Biochemist: The starting design is an antibody Fv against an ImmA/IrrE family metallo-endopeptidase from Kocuria.

The target: MYDPWEHAEQLGLSVRYTPSLGTMGLYEHGTIWLLPDMAQRVERCVLAHELSHAVHGDEPTNDRALYARREQRADREAARWLISEGDLRRCAQMTDDMGAWALELDVTGWILTARLQDLEKENAA

The starting design: VH: EVQLVQSGAEVKKPGASVKVSCKASGYNFTKYNLHWVRQAPGQGLEWIGGIYPRQGTAIYRRKFQGRVTMTADTSTSTVYMELSSLRSEDTAVYYCAREYDAGLAYWGQGTLVTVSS VL: DVQVTQSPSSLSASVGDRVTITCRSSQSFGHRRLDFFASWYLHKPGKAPQLLIYEAFIRASGVPDRFSGSGSGTDFTLTISSLQPEDFATYYCMQGESKIFTFGQGTKVEIK

Folding the sequences together gives this model.
């Protein structure tokens, strides 16, 4: 099972917490900053998202179009790391309740949505 | 067994201040944010602000900025909300609620604050 | 501040009906937001609000499966698949952005 804390360690990244962060997570210069006191399910998804920025060397930008594309890629990539196709098939065999899928897979609703949208695009192609 | 127990009802005159307490139990007080929500008679729910007890950092809805102060006392696991310069429109039931995954899963019993001349 | 509008403001329905309530924020962000979630609440007079749905479609513990949520971005929906007598209440959505949260104005559901 993918573990974003192990992934951060393998990349040599620092993970630090500050309550004054204006968002849930931020990557900047080899450090991932997280908002403290998030549920572990939320934190692991936020960390995976920021790891995508780290892997691609994304630095803060004022370009709104670039920012939006990077955010979409980060959600898509984090969702692929956190949720396999096998995970989705297993969940679909058990229930059609996607809220239950998010809890079963230990992910946020946003990450599950990103994974499903990613699969929808692949199937349309 | 998360519990949020609020202070009792208050009657105030216009221009006064009120301070409502919310005592938390059954969880690690500093790990979760607390929020204040009110409902005036005949009105909907209105979010006032939230507090991060670990640092005592609070964020308020703009409408209340300058009139509201939220504080936390970790030694007693209690959050306070003080609303100043009270108006009759501030008559409402005030709830504290604990955040879980951006949902407000646990609620206090509510505190009626009545502002009348 | 973000405005959040629910539709309809009130409705009357019979037991067994399918009920749909929508929630729309005044702003579109044009990208995914890790800190933007929608949640749904049931509120009866004299009682504290009860969380039904969080993160748009995750049912809170103990909430019957006739309640479901959907949507993303600025548009969210609560569905009650088969209305029960105990579902007479006012329903609120709450949407957030950057740790600022806004409730919709509410939808009163009356049982005929």
């Amino acid at each position: 099972m993918y573990d974003p804390w192990e992934h951060a360690e393998q990349l040599g990244l620092s993970v630090r917490y500050t309550p004054s962060l204006g968002t849930m997570g931020l990557y900047e210069h080899g450090t991932i900053w997280l908002l403290p006191d998030m549920a572990q399910r939320v934190e692991r998804c936020v960390l995976a998202h920021e790891l995508s920025h780290a892997v691609h060397g994304d630095e803060p930008t004022n370009d709104r179009a670039l920012y939006a594309r990077r955010e979409q890629r980060a959600d898509r990539e984090a969702a692929r790391w956190l949720i396999s196709e096998g995970d989705l098939r297993r969940c679909a065999q058990m229930t059609d309740d996607m809220g239950a899928w998010a809890l079963e897979l230990d992910v946020t609703g946003w990450i599950l949505t990103a994974r499903l949208q990613d699969l929808e695009k692949e199937n349309a192609a | 067994e998360v519990q949020l127990v609020q202070s009792g009802a208050e009657v105030k005159k216009p221009g006064a201040s009120v301070k409502v307490s919310c005592k938390a139990s059954g969880y690690n007080f500093t790990k979760y944010n607390l929020h204040w929500v009110r409902q005036a008679p005949g009105q909907g729910l209105e979010w006032i602000g939230g507090i991060y007890p670990r640092q005592g950092t609070a964020i308020y809805r703009r409408k209340f900025q300058g009139r509201v102060t939220m504080t936390a006392d970790t030694s007693t696991s209690t959050v306070y909300m003080e609303l100043s310069s009270l108006r009759s429109e501030d008559t409402a039931v005030y709830y504290c609620a604990r955040e879980y995954d951006a949902g407000l899963a646990y609620w206090g019993q509510g505190t009626l604050v009545t502002v009348s001349s | 501040d973000v405005q959040v509008t629910q539709s309809p403001s009130s409705l009357s329905a019979s037991v067994g009906d399918r009920v749909t309530i929508t929630c729309r924020s005044s702003q579109s962000f044009g990208h995914r937001r890790l800190d933007f979630f929608a949640s749904w609440y049931l509120h009866k007079p004299g009682k504290a609000p009860q969380l039904l749905i969080y993160e748009a479609f995750i049912r809170a513990s103990g909430v019957p499966d006739r309640f479901s949520g959907s949507g993303s971005g600025t548009d969210f929906t609560l569905t009650i698949s088969s209305l029960q007598p105990e579902d007479f209440a006012t329903y609120y959505c709450m949407q957030g952005e950057s740790k600022i949260f806004t409730f919709g104005q509410g939808t009163k559901v009356e049982i005929k």

How does it sit?

Structural biologist: Every structure and binding effect here is computed, not measured. Antibody residues carry H: or L:, numbered sequentially along each chain; target residues have no prefix.

The light chain dominates. In CDR-L2, L:Glu55 pairs with Arg41 and L:Arg59 with Asp97, while L:Phe57 and L:Ile58 cover a patch including Met98, Gly99 and Leu103. L:Phe37 rests against Met24 and Trp110. H:Asp101 also pairs with Arg41.

Biochemist: Any binding penalty from L:arginine 33 to proline?

Structural biologist: None predicted, and no bonus either. This CDR-L1 arginine grazes Trp110; proline lies against Asp75, and neighbouring L:Arg32 gains bonds to Thr23, Gly25 and Glu71. The start remains the baseline.

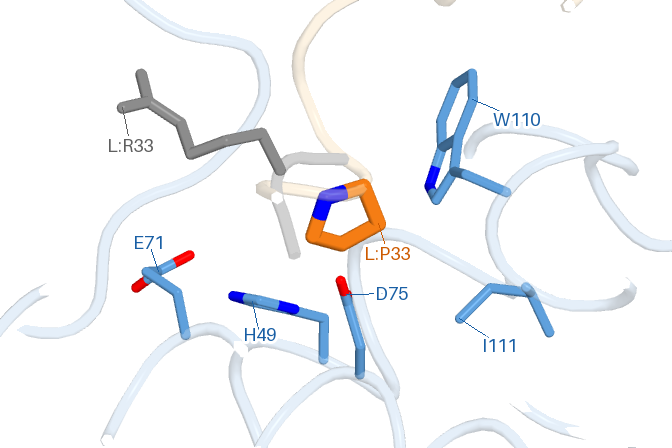
L:arginine 33 (gray, overlaid on the new pose) to proline (orange), with target residues including Glu71, Asp75 and Trp110 in blue. Only one of the repeated predictions is pictured each time, with dashes for its possible hydrogen bonds; the text counts only contacts that most of the models share.

Biochemist: Is the L:arginine 32 to serine variant better, worse or the same as the baseline?

Structural biologist: About the same in predicted binding, so it isn't kept. Serine replaces packing against Asp75 with a hydrogen bond, apparently an even trade.

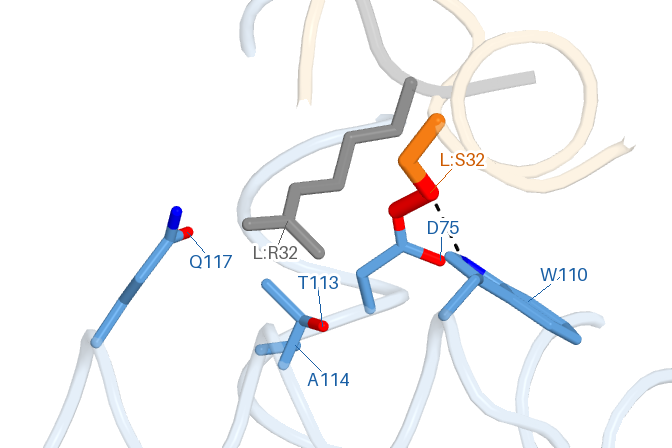
L:arginine 32 to serine, with Asp75 and Trp110.

Biochemist: Do L:histidine 31 to asparagine, L:arginine 33 to lysine and L:isoleucine 58 to serine improve binding, or are they a liability?

Structural biologist: A large predicted liability, and they're dropped. Histidine touches Tyr67, arginine skims Trp110, and isoleucine covers Gly99, Ala102 and Leu103. Serine may suit that greasy patch poorly, but no change is isolated and the variant can't be placed reliably.

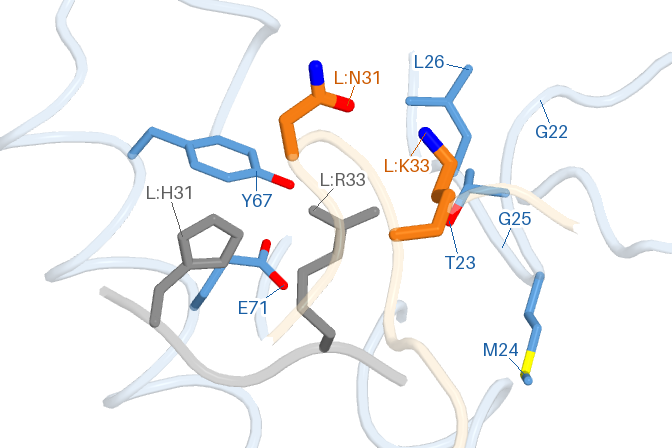
L:arginine 33 to lysine and L:histidine 31 to asparagine, overlaid on the earlier pose, with Met24 and Tyr67.

Biochemist: Any penalty from L:tyrosine 54 to valine, L:glutamate 55 to arginine and L:arginine 59 to lysine?

Structural biologist: Yes, a large computed penalty; the baseline stands. The framework tyrosine brushes Arg41 and Leu103, while the other original residues form salt bridges to Arg41 and Asp97. Putting arginine opposite Arg41 could cause repulsion, though there's no dependable pose to check.

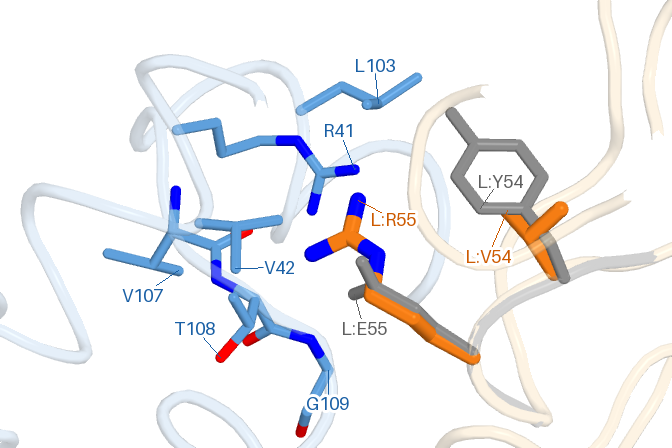
L:glutamate 55 to arginine and L:tyrosine 54 to valine, overlaid on the earlier pose, with Arg41 and Leu103.

Biochemist: Is L:glutamate 97 to tyrosine better, worse or the same?

Structural biologist: Better, as predicted, and it becomes the baseline. Neither residue holds a steady target contact from this CDR-L3 position. L:Arg32 gains bonds to Thr23, Gly25 and Glu50, so the benefit may be indirect.

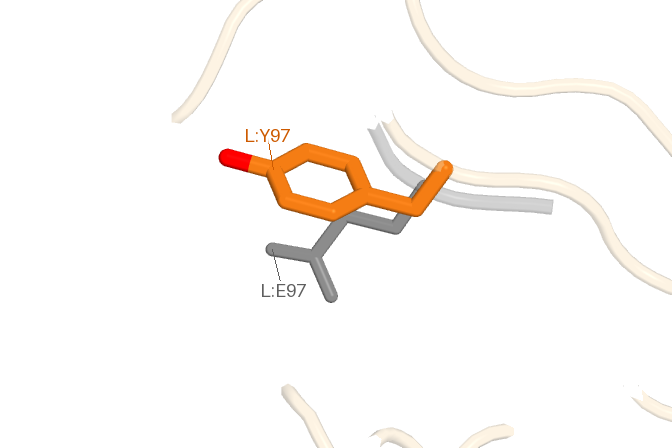
L:glutamate 97 to tyrosine, with no target residue near enough to draw.

Biochemist: Do H:tyrosine 52 to phenylalanine, L:histidine 31 to aspartate and L:leucine 34 to tyrosine help or hinder?

Structural biologist: They improve predicted binding, and all carry forward. The pose shifts. L:Asp31 meets Thr23 and hydrogen-bonds to Met24's backbone, where histidine has no stable contact. L:Tyr34 keeps leucine's Met24 contact but leaves His49 and Trp110, and H:Phe52 eases away from Asp37. H:Asn33 gains a bond to Asp37's backbone, while L:Arg32 loses its recent bonds. The credit is collective.

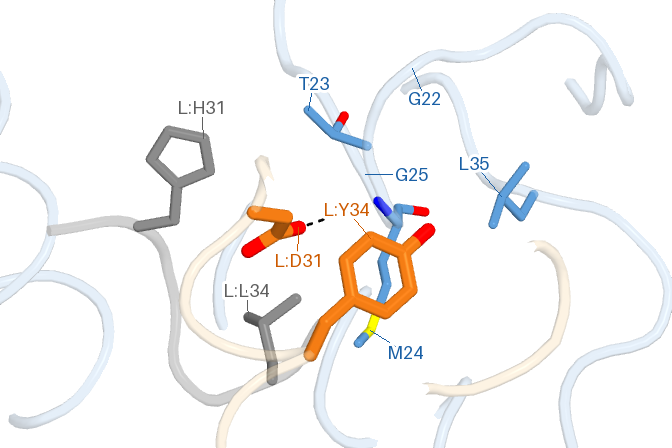
L:leucine 34 to tyrosine and L:histidine 31 to aspartate, the old binder overlaid on the new pose, with Thr23 and Met24.

Biochemist: Any penalty from L:arginine 33 to proline on this baseline?

Structural biologist: Yes, a large predicted one, so arginine stays. Here it lies along Met24, His49 and Trp110 and pairs with Glu50. Proline, lacking the reach and charge, merely grazes Asp75, and the pose moves. Arginine apparently has more to lose than at the start.

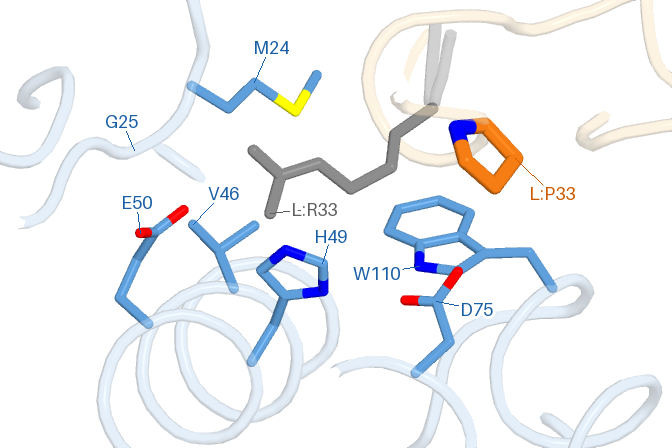
L:arginine 33 to proline, with His49, Glu50, Asp75 and Trp110.

Biochemist: L:arginine 33 to tyrosine, L:tyrosine 34 to glutamate and L:phenylalanine 36 to histidine: better, worse or the same?

Structural biologist: Far worse in modelled binding, and discarded. L:Tyr33 fills arginine's site but trades the Glu50 salt bridge for a hydrogen bond. L:Glu34 swaps Met24 packing for a bond to Thr23, and L:His36 loses Trp110. Lost charge pairing and nonpolar contact may outweigh the new bonds.

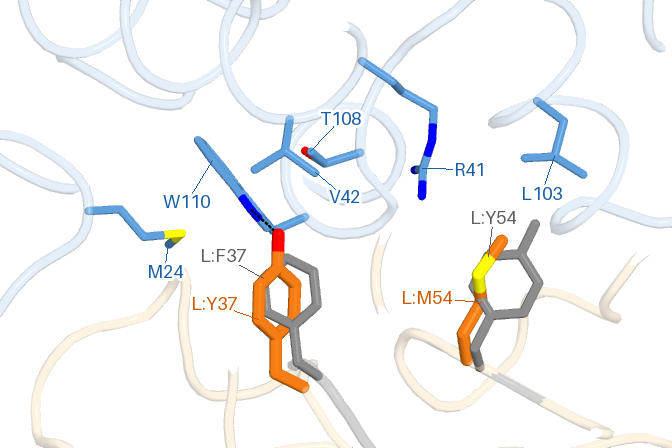
L:phenylalanine 37 to tyrosine and L:tyrosine 54 to methionine, with Met24, Arg41 and Trp110.

Biochemist: Do L:phenylalanine 37 to tyrosine, L:tyrosine 54 to methionine and L:lysine 99 to phenylalanine, the variant that comes just before that one on the same baseline, improve binding, or are they a liability?

Structural biologist: A predicted liability, also dropped. L:Tyr37 adds a hydrogen bond to Trp110 but loses Val42. L:Met54, like tyrosine, only brushes Arg41 and Leu103. L:Phe99 touches Pro19 and Leu35 but cannot make lysine's hydrogen bonds to the Pro19 and Leu21 backbone. Either loss could matter.

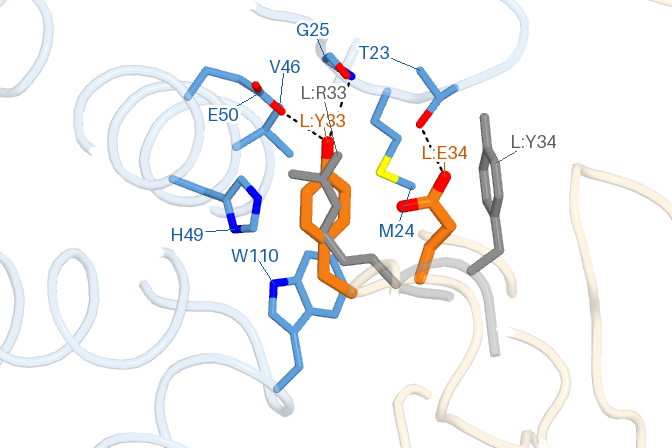
L:arginine 33 to tyrosine and L:tyrosine 34 to glutamate, with Thr23, Met24 and Glu50.

Biochemist: Any penalty from H:phenylalanine 52 to asparagine, L:arginine 33 to proline and L:glutamate 55 to aspartate?

Structural biologist: None; it's a predicted bonus, and the new baseline. In CDR-H2, asparagine hydrogen-bonds to Asp37, which phenylalanine only skims. L:Asp55 keeps the bonds to Arg41 and Gly109 and adds Thr108 packing. Proline again gives up Glu50, but L:Arg32 pairs with Glu71 and L:Phe29 reaches Arg64. Since proline alone is costly on that baseline, its companions probably compensate.

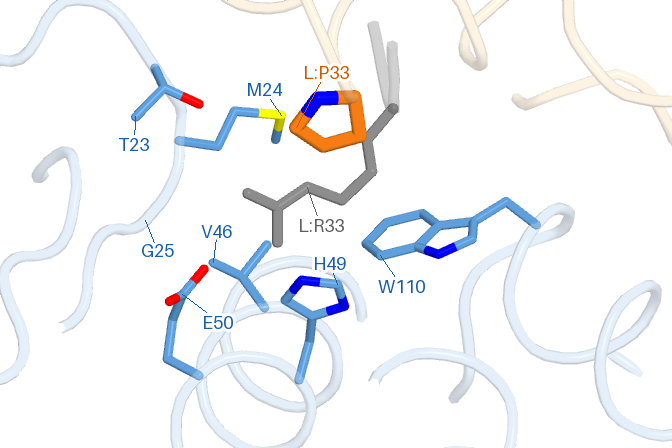
L:arginine 33 to proline, with Met24, His49, Glu50 and Trp110.

Biochemist: Is L:aspartate 55 to glutamate better, worse or the same?

Structural biologist: Far worse by prediction, so aspartate stays. Glutamate retains Arg41 and Gly109 but loses Thr108; the pose shifts, and H:Asn52 releases Asp37. Earlier baselines accommodate glutamate, so its extra carbon seems to misfit this particular arrangement.

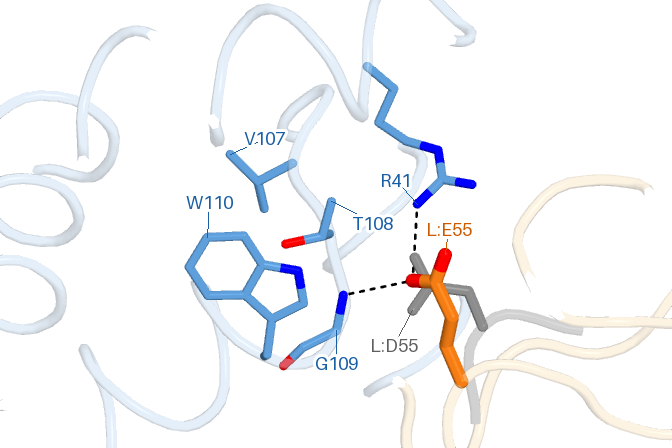
L:aspartate 55 to glutamate, with Arg41, Thr108 and Gly109.

Biochemist: Do H:glutamine 55 to tyrosine, H:aspartate 101 to glutamate and L:aspartate 55 to glutamate help, or are they a liability?

Structural biologist: A large computed liability; none is kept. Tyrosine covers Pro19 and Pro36, where glutamine just reaches Pro19. Both longer acids still pair with Arg41, but L:Phe37 loses Val42 and Thr108, and L:Tyr97, by now at the interface, loses Met24. The acids may disturb nearby packing.

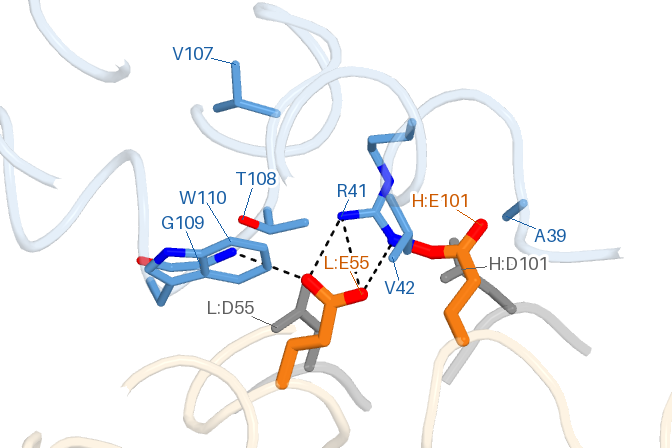
L:aspartate 55 to glutamate and H:aspartate 101 to glutamate, with Ala39, Arg41 and Thr108.

Biochemist: Any penalty from H:arginine 54 to leucine, L:phenylalanine 29 to proline and L:tyrosine 54 to phenylalanine?

Structural biologist: Yes, a predicted penalty, so the baseline holds. Uncharged leucine forfeits the Asp37 salt bridge, proline loses the ring's contact with Arg64, and L:Phe54 grazes Arg41 but no longer Leu103. Their separate costs are unknown.

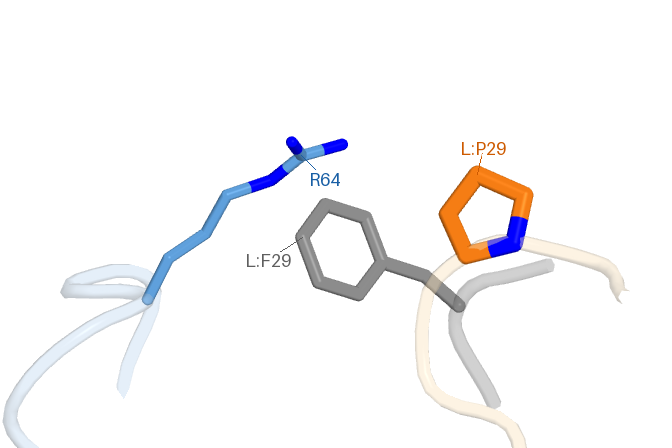
L:phenylalanine 29 to proline, with Arg64.

Biochemist: Is H:glutamine 55 to tyrosine alone better, worse or the same?

Structural biologist: About the same in expected binding, and not adopted. The ring settles on Pro19 and Pro36, but L:Lys99 exchanges Leu21 and Leu35 for Gly22. Gains and losses may cancel.

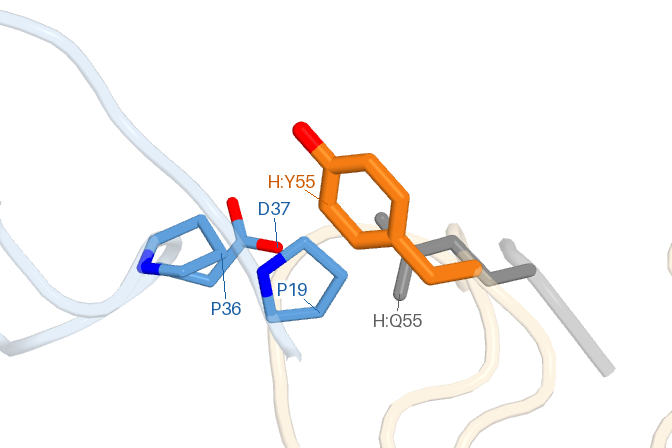
H:glutamine 55 to tyrosine, with Pro19, Pro36 and Asp37.

Biochemist: Does H:aspartate 101 to glutamate alone improve binding, or is it a liability?

Structural biologist: It's a large predicted liability, so aspartate stays. This CDR-H3 acid keeps Arg41 and adds Ala39, yet L:Phe37 loses Thr108 and L:Tyr97 loses Met24 and Met38. With charge unchanged, length is the likely problem.

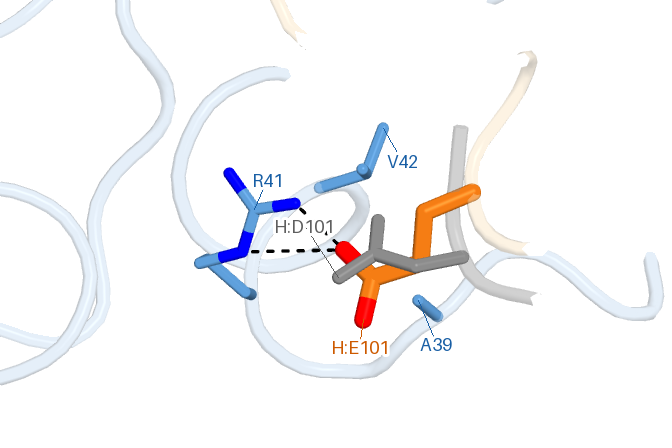
H:aspartate 101 to glutamate, with Ala39, Arg41 and Val42.

Biochemist: Which design is best overall?

Structural biologist: The one carrying H:Asn52, L:Asp31, L:Pro33, L:Tyr34, L:Asp55 and L:Tyr97. Its predicted binding is far better than the start's, with a confidently modelled interface.

Its sequence: VH: EVQLVQSGAEVKKPGASVKVSCKASGYNFTKYNLHWVRQAPGQGLEWIGGINPRQGTAIYRRKFQGRVTMTADTSTSTVYMELSSLRSEDTAVYYCAREYDAGLAYWGQGTLVTVSS VL: DVQVTQSPSSLSASVGDRVTITCRSSQSFGDRPYDFFASWYLHKPGKAPQLLIYDAFIRASGVPDRFSGSGSGTDFTLTISSLQPEDFATYYCMQGYSKIFTFGQGTKVEIK

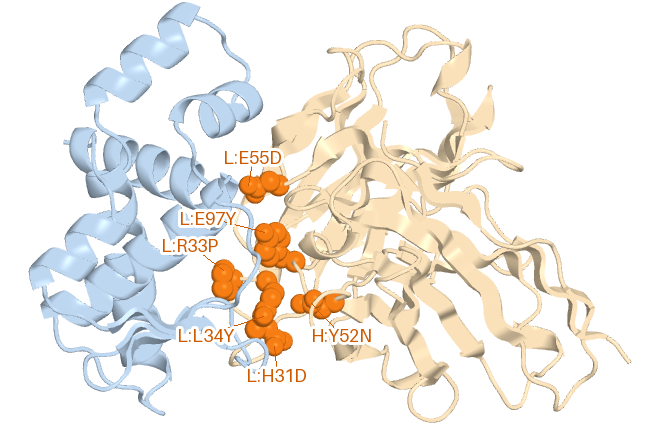
The final complex, target pale blue and binder pale orange, with side chains that differ from the start as orange spheres.

Biochemist: What does this target want from a binder?

Structural biologist: The predictions favor short acids facing Arg41, at H:101 and L:55; in the final design, glutamate at either is costly by itself.

Less directly, they favor aromatics at L:34, L:37 and L:97 around Met24, and nonpolar L:Phe57 and L:Ile58 over the Met98 to Leu103 patch. Polar partners complete the interface: H:Asn52 and H:Arg54 for Asp37, L:Arg32 for Glu71, L:Arg59 for Asp97, and L:Lys99 for the backbone at Pro19 and Leu21.

They argue against positive charge opposite Arg41, or stripping out that packing and those polar partners, although this evidence comes from grouped changes. Proline at L:33 depends on its surroundings, so it needs judging afresh on each baseline.